Q: The target is the fumarate reductase/succinate dehydrogenase flavoprotein-like C-terminal domain-containing protein from Thermodesulfobacteriota.

Target sequence: MNLKQVKAEKHRIYAPVKRSQGVEWKELECGIAKVMQDYCGDTKTEELMKIGLQYLAEIKTGEADTLYARNPHELMRALEALDILTCAEMVIHACRARKAGNRWLFFERLDYPEDDPPAWRKWITVKQIGDRVVTGDLALDFYGSLPDNYAAHNK

Starting minibinder sequence: SRFLRVHEELMRELERAERERLPITVDEAERAMRRLYDAAVGGVSPRTARRAEPLVEAHATSVRKNPEPESVRKTLALFARVMVREVL

A: All structures and binding effects here are model predictions, so experiments might show something different.

Q: The first candidate changes the binder's helix 4, with K to L at position 74, L to M at position 78 and E to D at position 86. How does it fare?

A: It scores below the starting design, which remains the baseline. In that design, K74 forms a salt bridge with target E108, L78 rests against target L48, and E86 grazes target Y39. The candidate cannot be placed reliably on the target, so its contacts are unknown and no single replacement can be blamed.

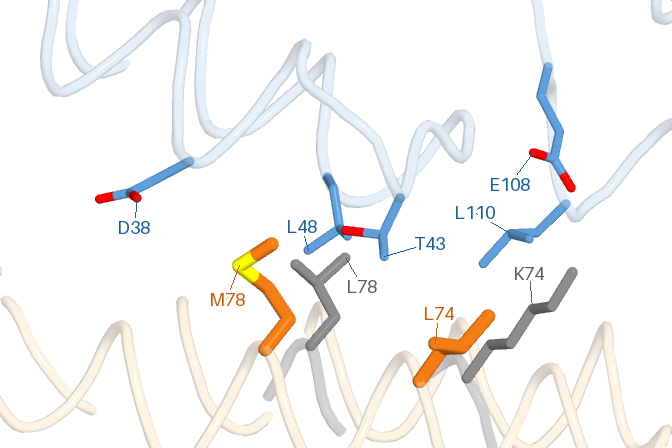
L to M at position 78 and K to L at position 74, with old side chains in gray, new ones in orange, and target D38, T43, L48, E108 and L110 in blue. Throughout, dashed lines are the polar contacts of just the one model drawn; a bond that most other predictions lack is treated as absent in the text.

Q: What about E to D at position 57 in helix 3, with T to L at position 75 and V to I at position 82 in helix 4?

A: Predicted affinity is much higher, and this becomes the baseline. T75 only brushes target L110, whereas L75 packs against both T43 and L110, suggesting that a larger nonpolar side chain fills this patch better. I82 keeps valine's contacts with target D38 and Y39, and position 57 has no lasting contact either way. Binder S62 gains hydrogen bonds to target T45 and E47, L78 trades target L48 for T43, and R81 loses its salt bridge to target D38. The credit belongs to the replacements as a group.

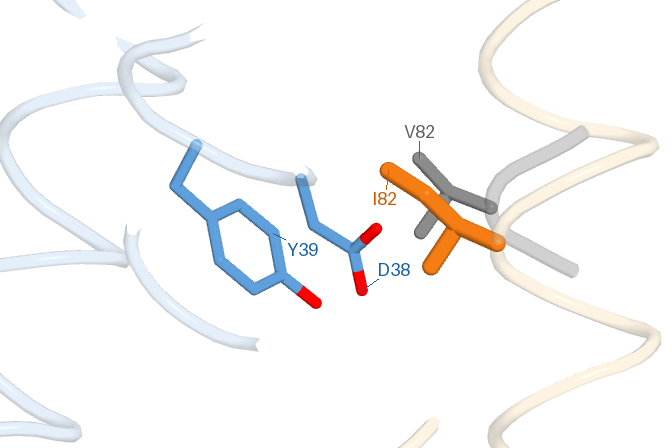
V to I at position 82, beside target D38 and Y39.

Q: What happens with K to R at position 65 in helix 3 and L to T at position 75?

A: The modelled interaction gets much weaker. Arginine preserves lysine's salt bridge with target E47, but threonine loses target T43 and hardly reaches L110. Binder S62 also lets go of target T45. The lost packing at position 75 is a plausible cause, though this pair cannot establish that.

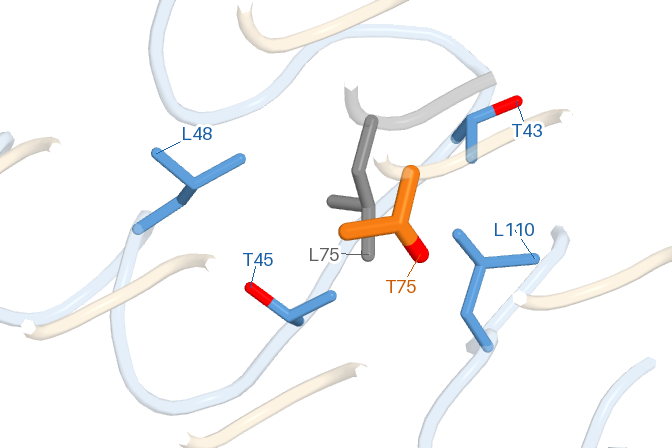
L to T at position 75, among target T43, T45, L48 and L110.

Q: And N to R at position 66, in the binder's loop between helices 3 and 4?

A: That comes out far behind in the prediction. N66 lies against target L110 and D111, while R66 contacts D111 and P113, and the binder shifts on the target. A positive charge near an aspartate might look attractive, but arginine seems to fit here only by disturbing how the binder sits.

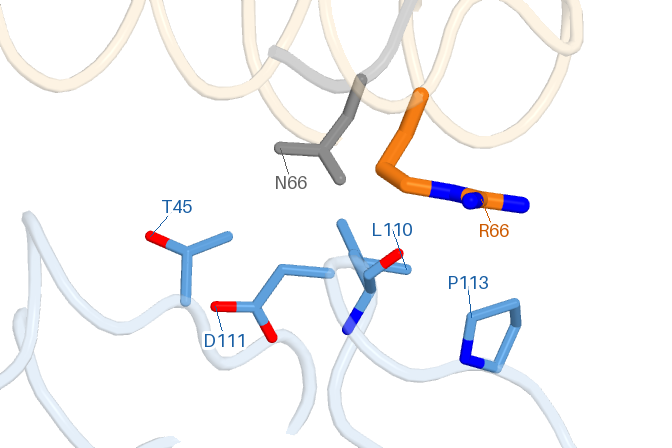
N to R at position 66, with target T45, L110, D111 and P113.

Q: What does L to T at position 75 do by itself?

A: It is expected to reduce affinity, so leucine stays. Packing against target T43 disappears, little contact with L110 remains, and binder S62 again loses its hydrogen bond to target T45. This isolates a contribution from L75, probably because the shorter, more polar threonine cannot cover the same surface.

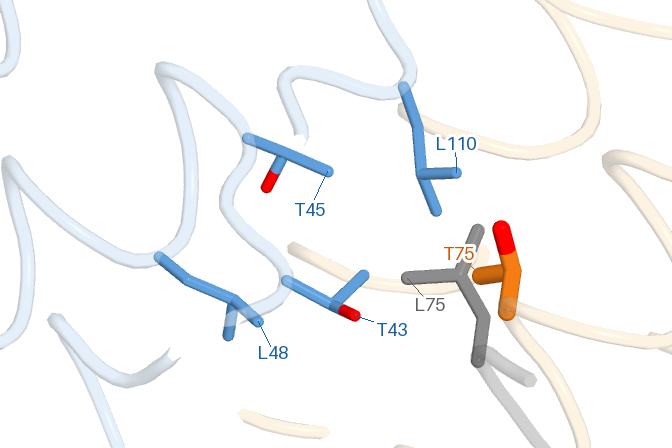
L to T at position 75, near target T43, T45, L48 and L110.

Q: How about E to Q at position 53 and K to R at position 65, both in helix 3?

A: This candidate scores above the baseline, and both replacements carry forward. Neither residue at position 53 makes a stable target contact, and R65 pairs with target E47 as lysine does. Binder R81 regains its salt bridge to target D38. Removing a negative charge may suit this acidic site, or arginine may engage E47 better, but the effects are not separated.

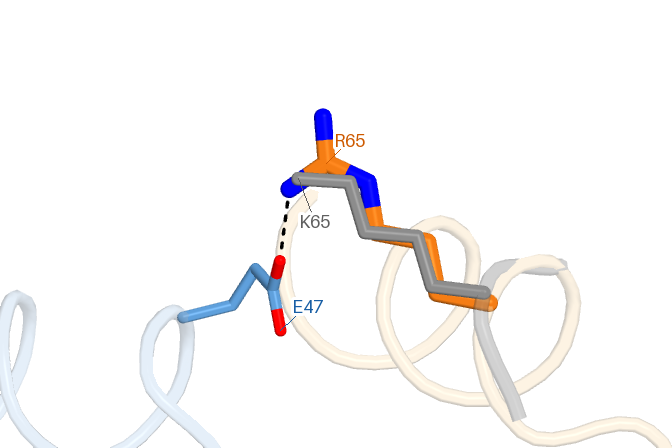
K to R at position 65, next to target E47.

Q: Suppose N to R at position 66 comes with I to V at position 82?

A: Predicted affinity is far lower. In the baseline, N66 touches target L110 and D111 and hydrogen bonds to the D111 backbone. R66 bonds to the L110 backbone instead and leans on D111 and P113. The smaller V82 keeps target D38 but loses Y39, so either replacement could contribute.

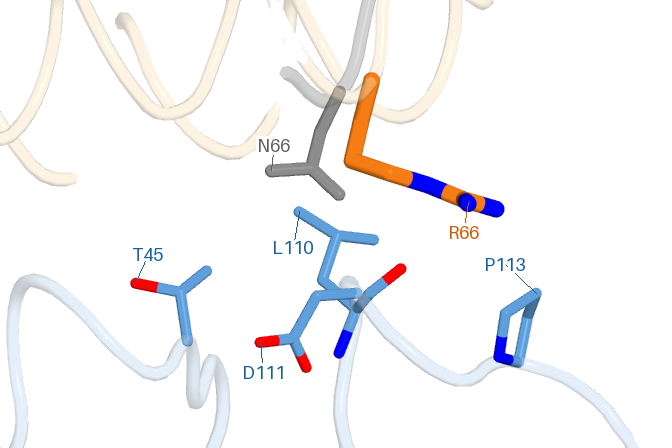
N to R at position 66, alongside target T45, L110, D111 and P113.

Q: What comes of L to Q at position 75, R to I at position 81 and I to V at position 82, all in helix 4?

A: The modelled interaction gets weaker. Q75 still reaches target L110 but not T43, I81 cannot make arginine's salt bridge to target D38, and V82 loses target Y39. Binder H59 picks up a hydrogen bond to Y39, apparently too little to offset the losses.

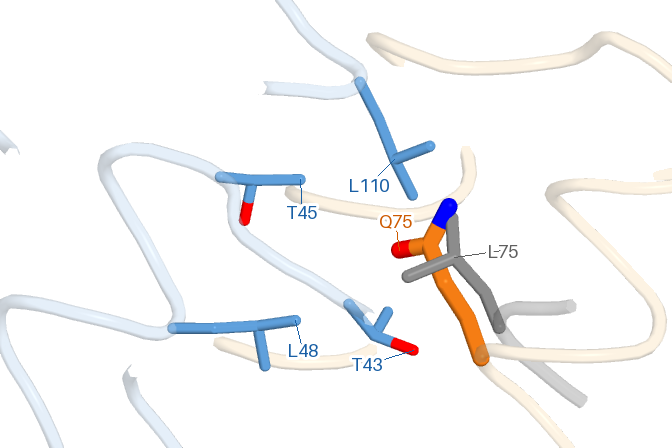
L to Q at position 75, with target T43, T45, L48 and L110.

Q: And R to I at position 81 together with R to N at position 85, a helical turn along?

A: That scores far below the baseline. Both arginines form salt bridges with target D38, and R85 also hydrogen bonds to target Q37. The candidate has no dependable binding arrangement to inspect, but removing the positive charges around D38 is a reasonable explanation.

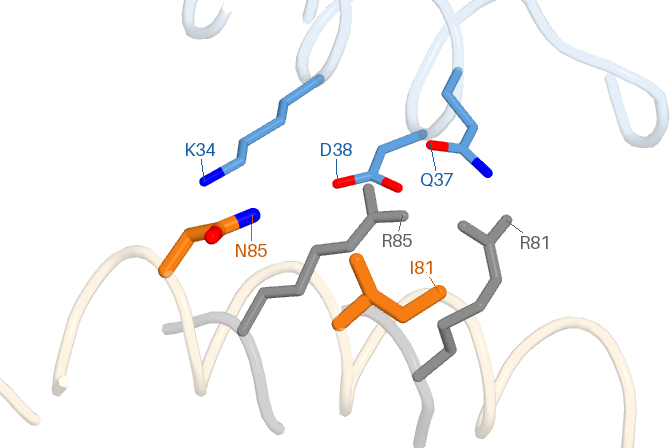
R to N at position 85 and R to I at position 81, overlaid on the baseline's pose near target K34, Q37 and D38.

Q: What about V to R at position 41 in helix 2, with R to L at position 81?

A: The pair is expected to reduce affinity sharply. Position 41 makes no persistent target contact before or after. Leucine at 81 gives up the salt bridge to target D38 and finds no substitute, the binder moves, and its N66 loses target D111. An arginine added elsewhere does not appear to compensate for one that has a partner.

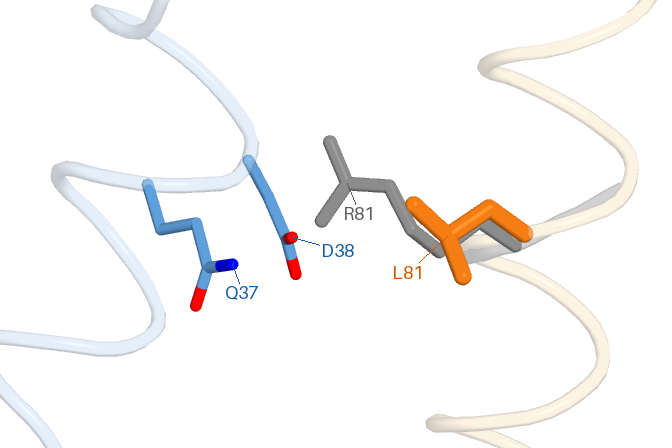
R to L at position 81, by target Q37 and D38.

Q: How does N to R at position 66 fare alone on the current baseline?

A: It comes out far behind in the prediction. Asparagine's packing against target L110 and D111 and its bond to the D111 backbone have no clear counterpart, because the candidate's placement is uncertain. Arginine alone is thus disfavored here on both this baseline and the previous one.

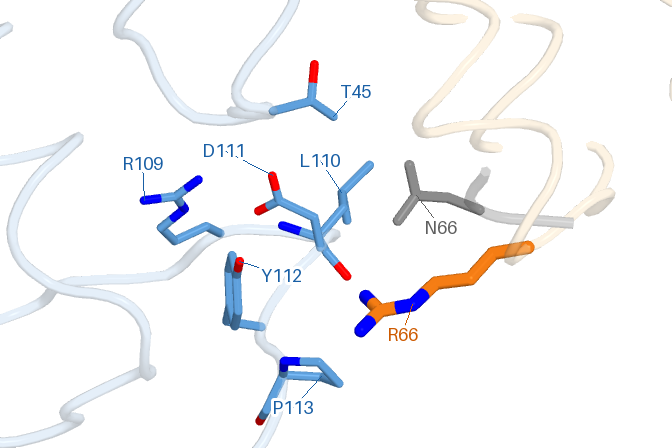
N to R at position 66, overlaid on the baseline's pose with target T45 and R109 through P113.

Q: What follows from R to A at position 65, S to D at position 71 in helix 4, and I to L at position 82?

A: The modelled interaction becomes much weaker. Alanine forfeits the salt bridge to target E47, and binder S62 loses its hydrogen bond to that same glutamate. D71 makes fuller contact with target L110 than serine does, though a charged group is a poor match for leucine. L82 retains target D38 and Y39. The losses around E47 may matter, but no replacement is isolated.

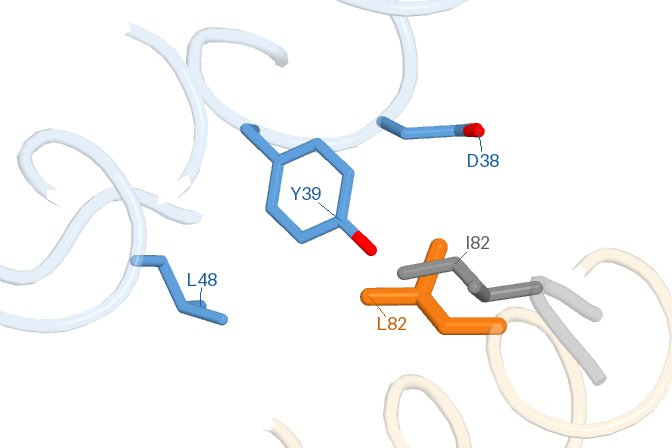
I to L at position 82, among target D38, Y39 and L48.

Q: And L to T at position 75 alone, on this baseline?

A: Predicted affinity is much lower. The leucine that covers target T43 and L110 is gone, and no trustworthy pose emerges for the threonine version. The direction agrees with the earlier comparison, with a larger drop here.

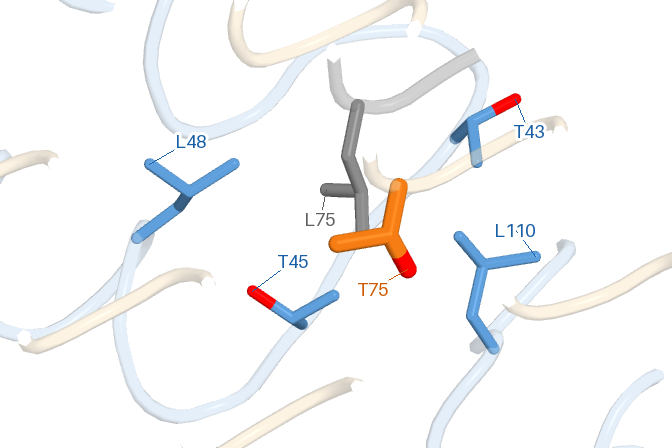
L to T at position 75, shown with target T43, T45, L48 and L110.

Q: What does S to T at position 71 do?

A: It scores far below the baseline, despite adding only a methyl group. Threonine presses against target L110, which serine only skims, and binder K74 gains contacts with target E108 and L110. However, binder N66 loses both L110 and its bond to the target's D111 backbone. Extra bulk at 71 may crowd the neighboring loop, which would also fit the aspartate candidate.

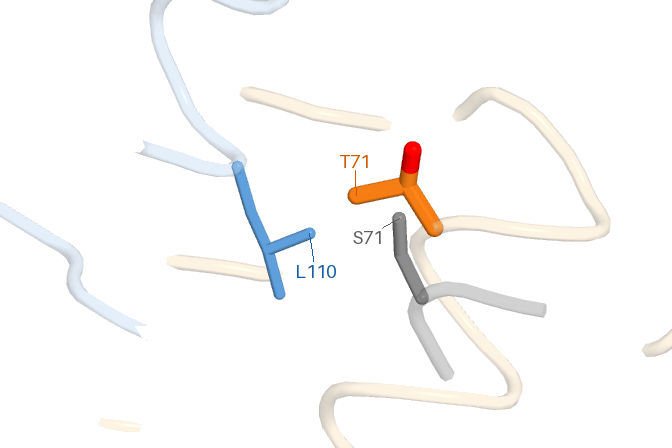
S to T at position 71, beside target L110.

Q: How about S to D at position 62, in helix 3?

A: This is expected to reduce affinity greatly. S62 nestles against target T45 and hydrogen bonds to both T45 and E47. The candidate's pose is too uncertain to read, but aspartate lacks serine's donor hydroxyl and would probably put a negative charge beside E47.

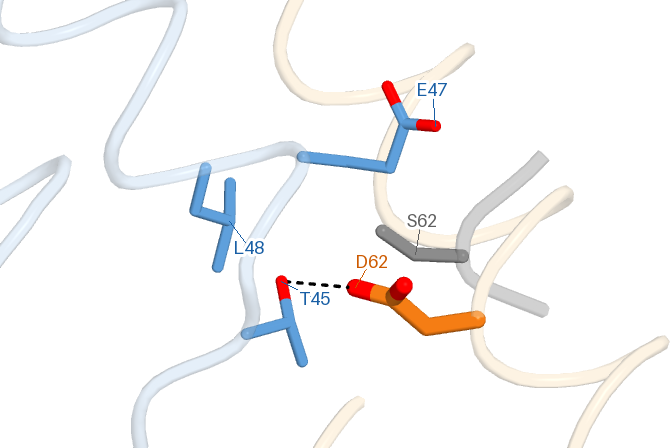
S to D at position 62, near target T45, E47 and L48.

Q: And H to S at position 59, in the same helix?

A: It comes out ahead in the prediction and becomes the baseline. Histidine rests on target L48, while serine scarcely reaches it. Binder L55 also loses target Y55, and N66 loses its bond to the target's D111 backbone. The contacts do not explain this gain.

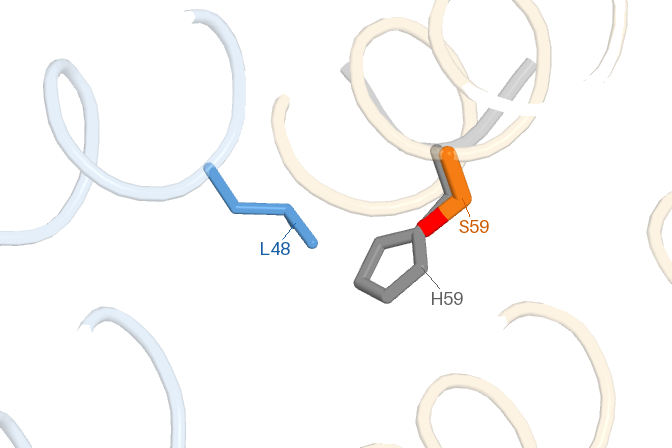
H to S at position 59, next to target L48.

Q: What happens with P to L at position 54 in helix 3, N to Y at position 66 and R to Y at position 81?

A: Predicted affinity is about the same, so the baseline stands. L54 settles against target Y55, which proline only grazes. Y66 keeps target D111 and exchanges L110 for T45 and E47, with a hydrogen bond to E47. Y81 swaps the salt bridge with target D38 for a hydrogen bond to Q37. Binder L55 and A58 lose packing while K74 gains some, so gains and losses may cancel.

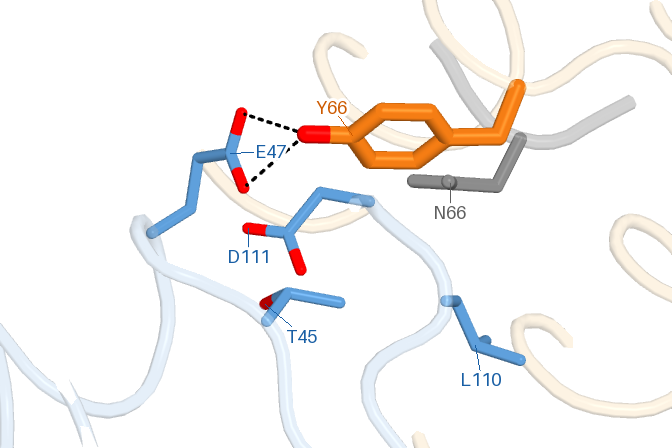
N to Y at position 66, with target T45, E47, L110 and D111.

Q: What about T to N at position 61 in helix 3 and K to Y at position 74?

A: The modelled interaction gets far weaker. N61 touches target E47 just as threonine does. Y74 lies against target T43, which lysine hardly contacts, while binder L75 and L78 both lose T43. The ring may displace those leucines, although an effect from position 61 cannot be excluded.

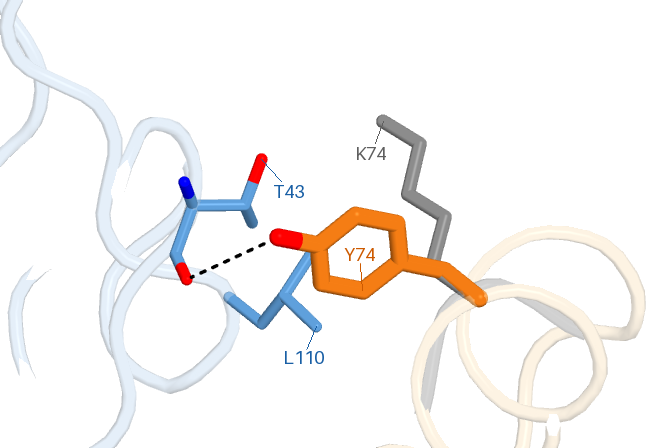
K to Y at position 74, by target T43 and L110.

Q: Which design comes out best overall?

A: It is the baseline that gains serine at position 59: SRFLRVHEELMRELERAERERLPITVDEAERAMRRLYDAAVGGVSPRTARRAQPLVDASATSVRRNPEPESVRKLLALFARIMVREVL

It scores far above the start, and its interface is predicted with confidence. It carries E to Q at position 53, E to D at position 57, H to S at position 59, K to R at position 65, T to L at position 75 and V to I at position 82.

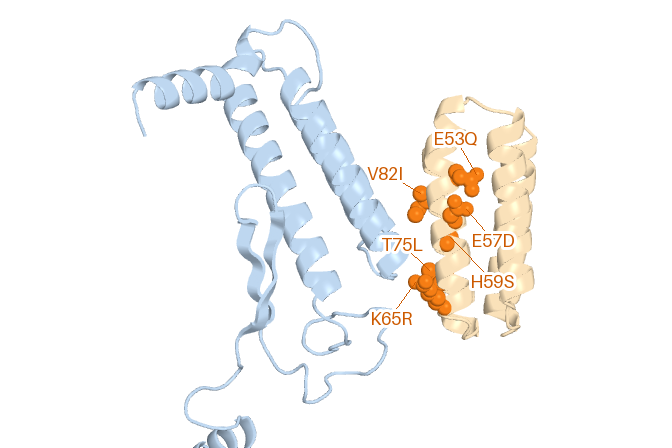
The whole final complex, with the target in pale blue, the binder in pale orange and side chains that differ from the start as orange spheres.

Q: So what does this target want from a binder?

A: The predictions favor nonpolar packing combined with partners for the target's acidic residues, supplied by helices 3 and 4 and their connecting loop. Leucine at binder position 75, covering target T43 and L110, has the clearest support. L78 adds to the packing at T43, and I82 lies against target D38 and Y39, though its benefit is never isolated. Target E47 is best served by a small hydrogen bond donor at 62 and a positive side chain at 65, and target D38 by arginines at 81 and 85. Serine is favored at 59 and 71, and asparagine suits 66, where tyrosine is tolerated in one combination.

The predictions disfavor arginine at 66, aspartate at 62, threonine at 75 and added bulk at 71. Combinations that put an aliphatic residue at 81, alanine at 65 or tyrosine at 74 also fall behind. A new contact is no guarantee of higher predicted affinity, especially when neighboring residues lose theirs.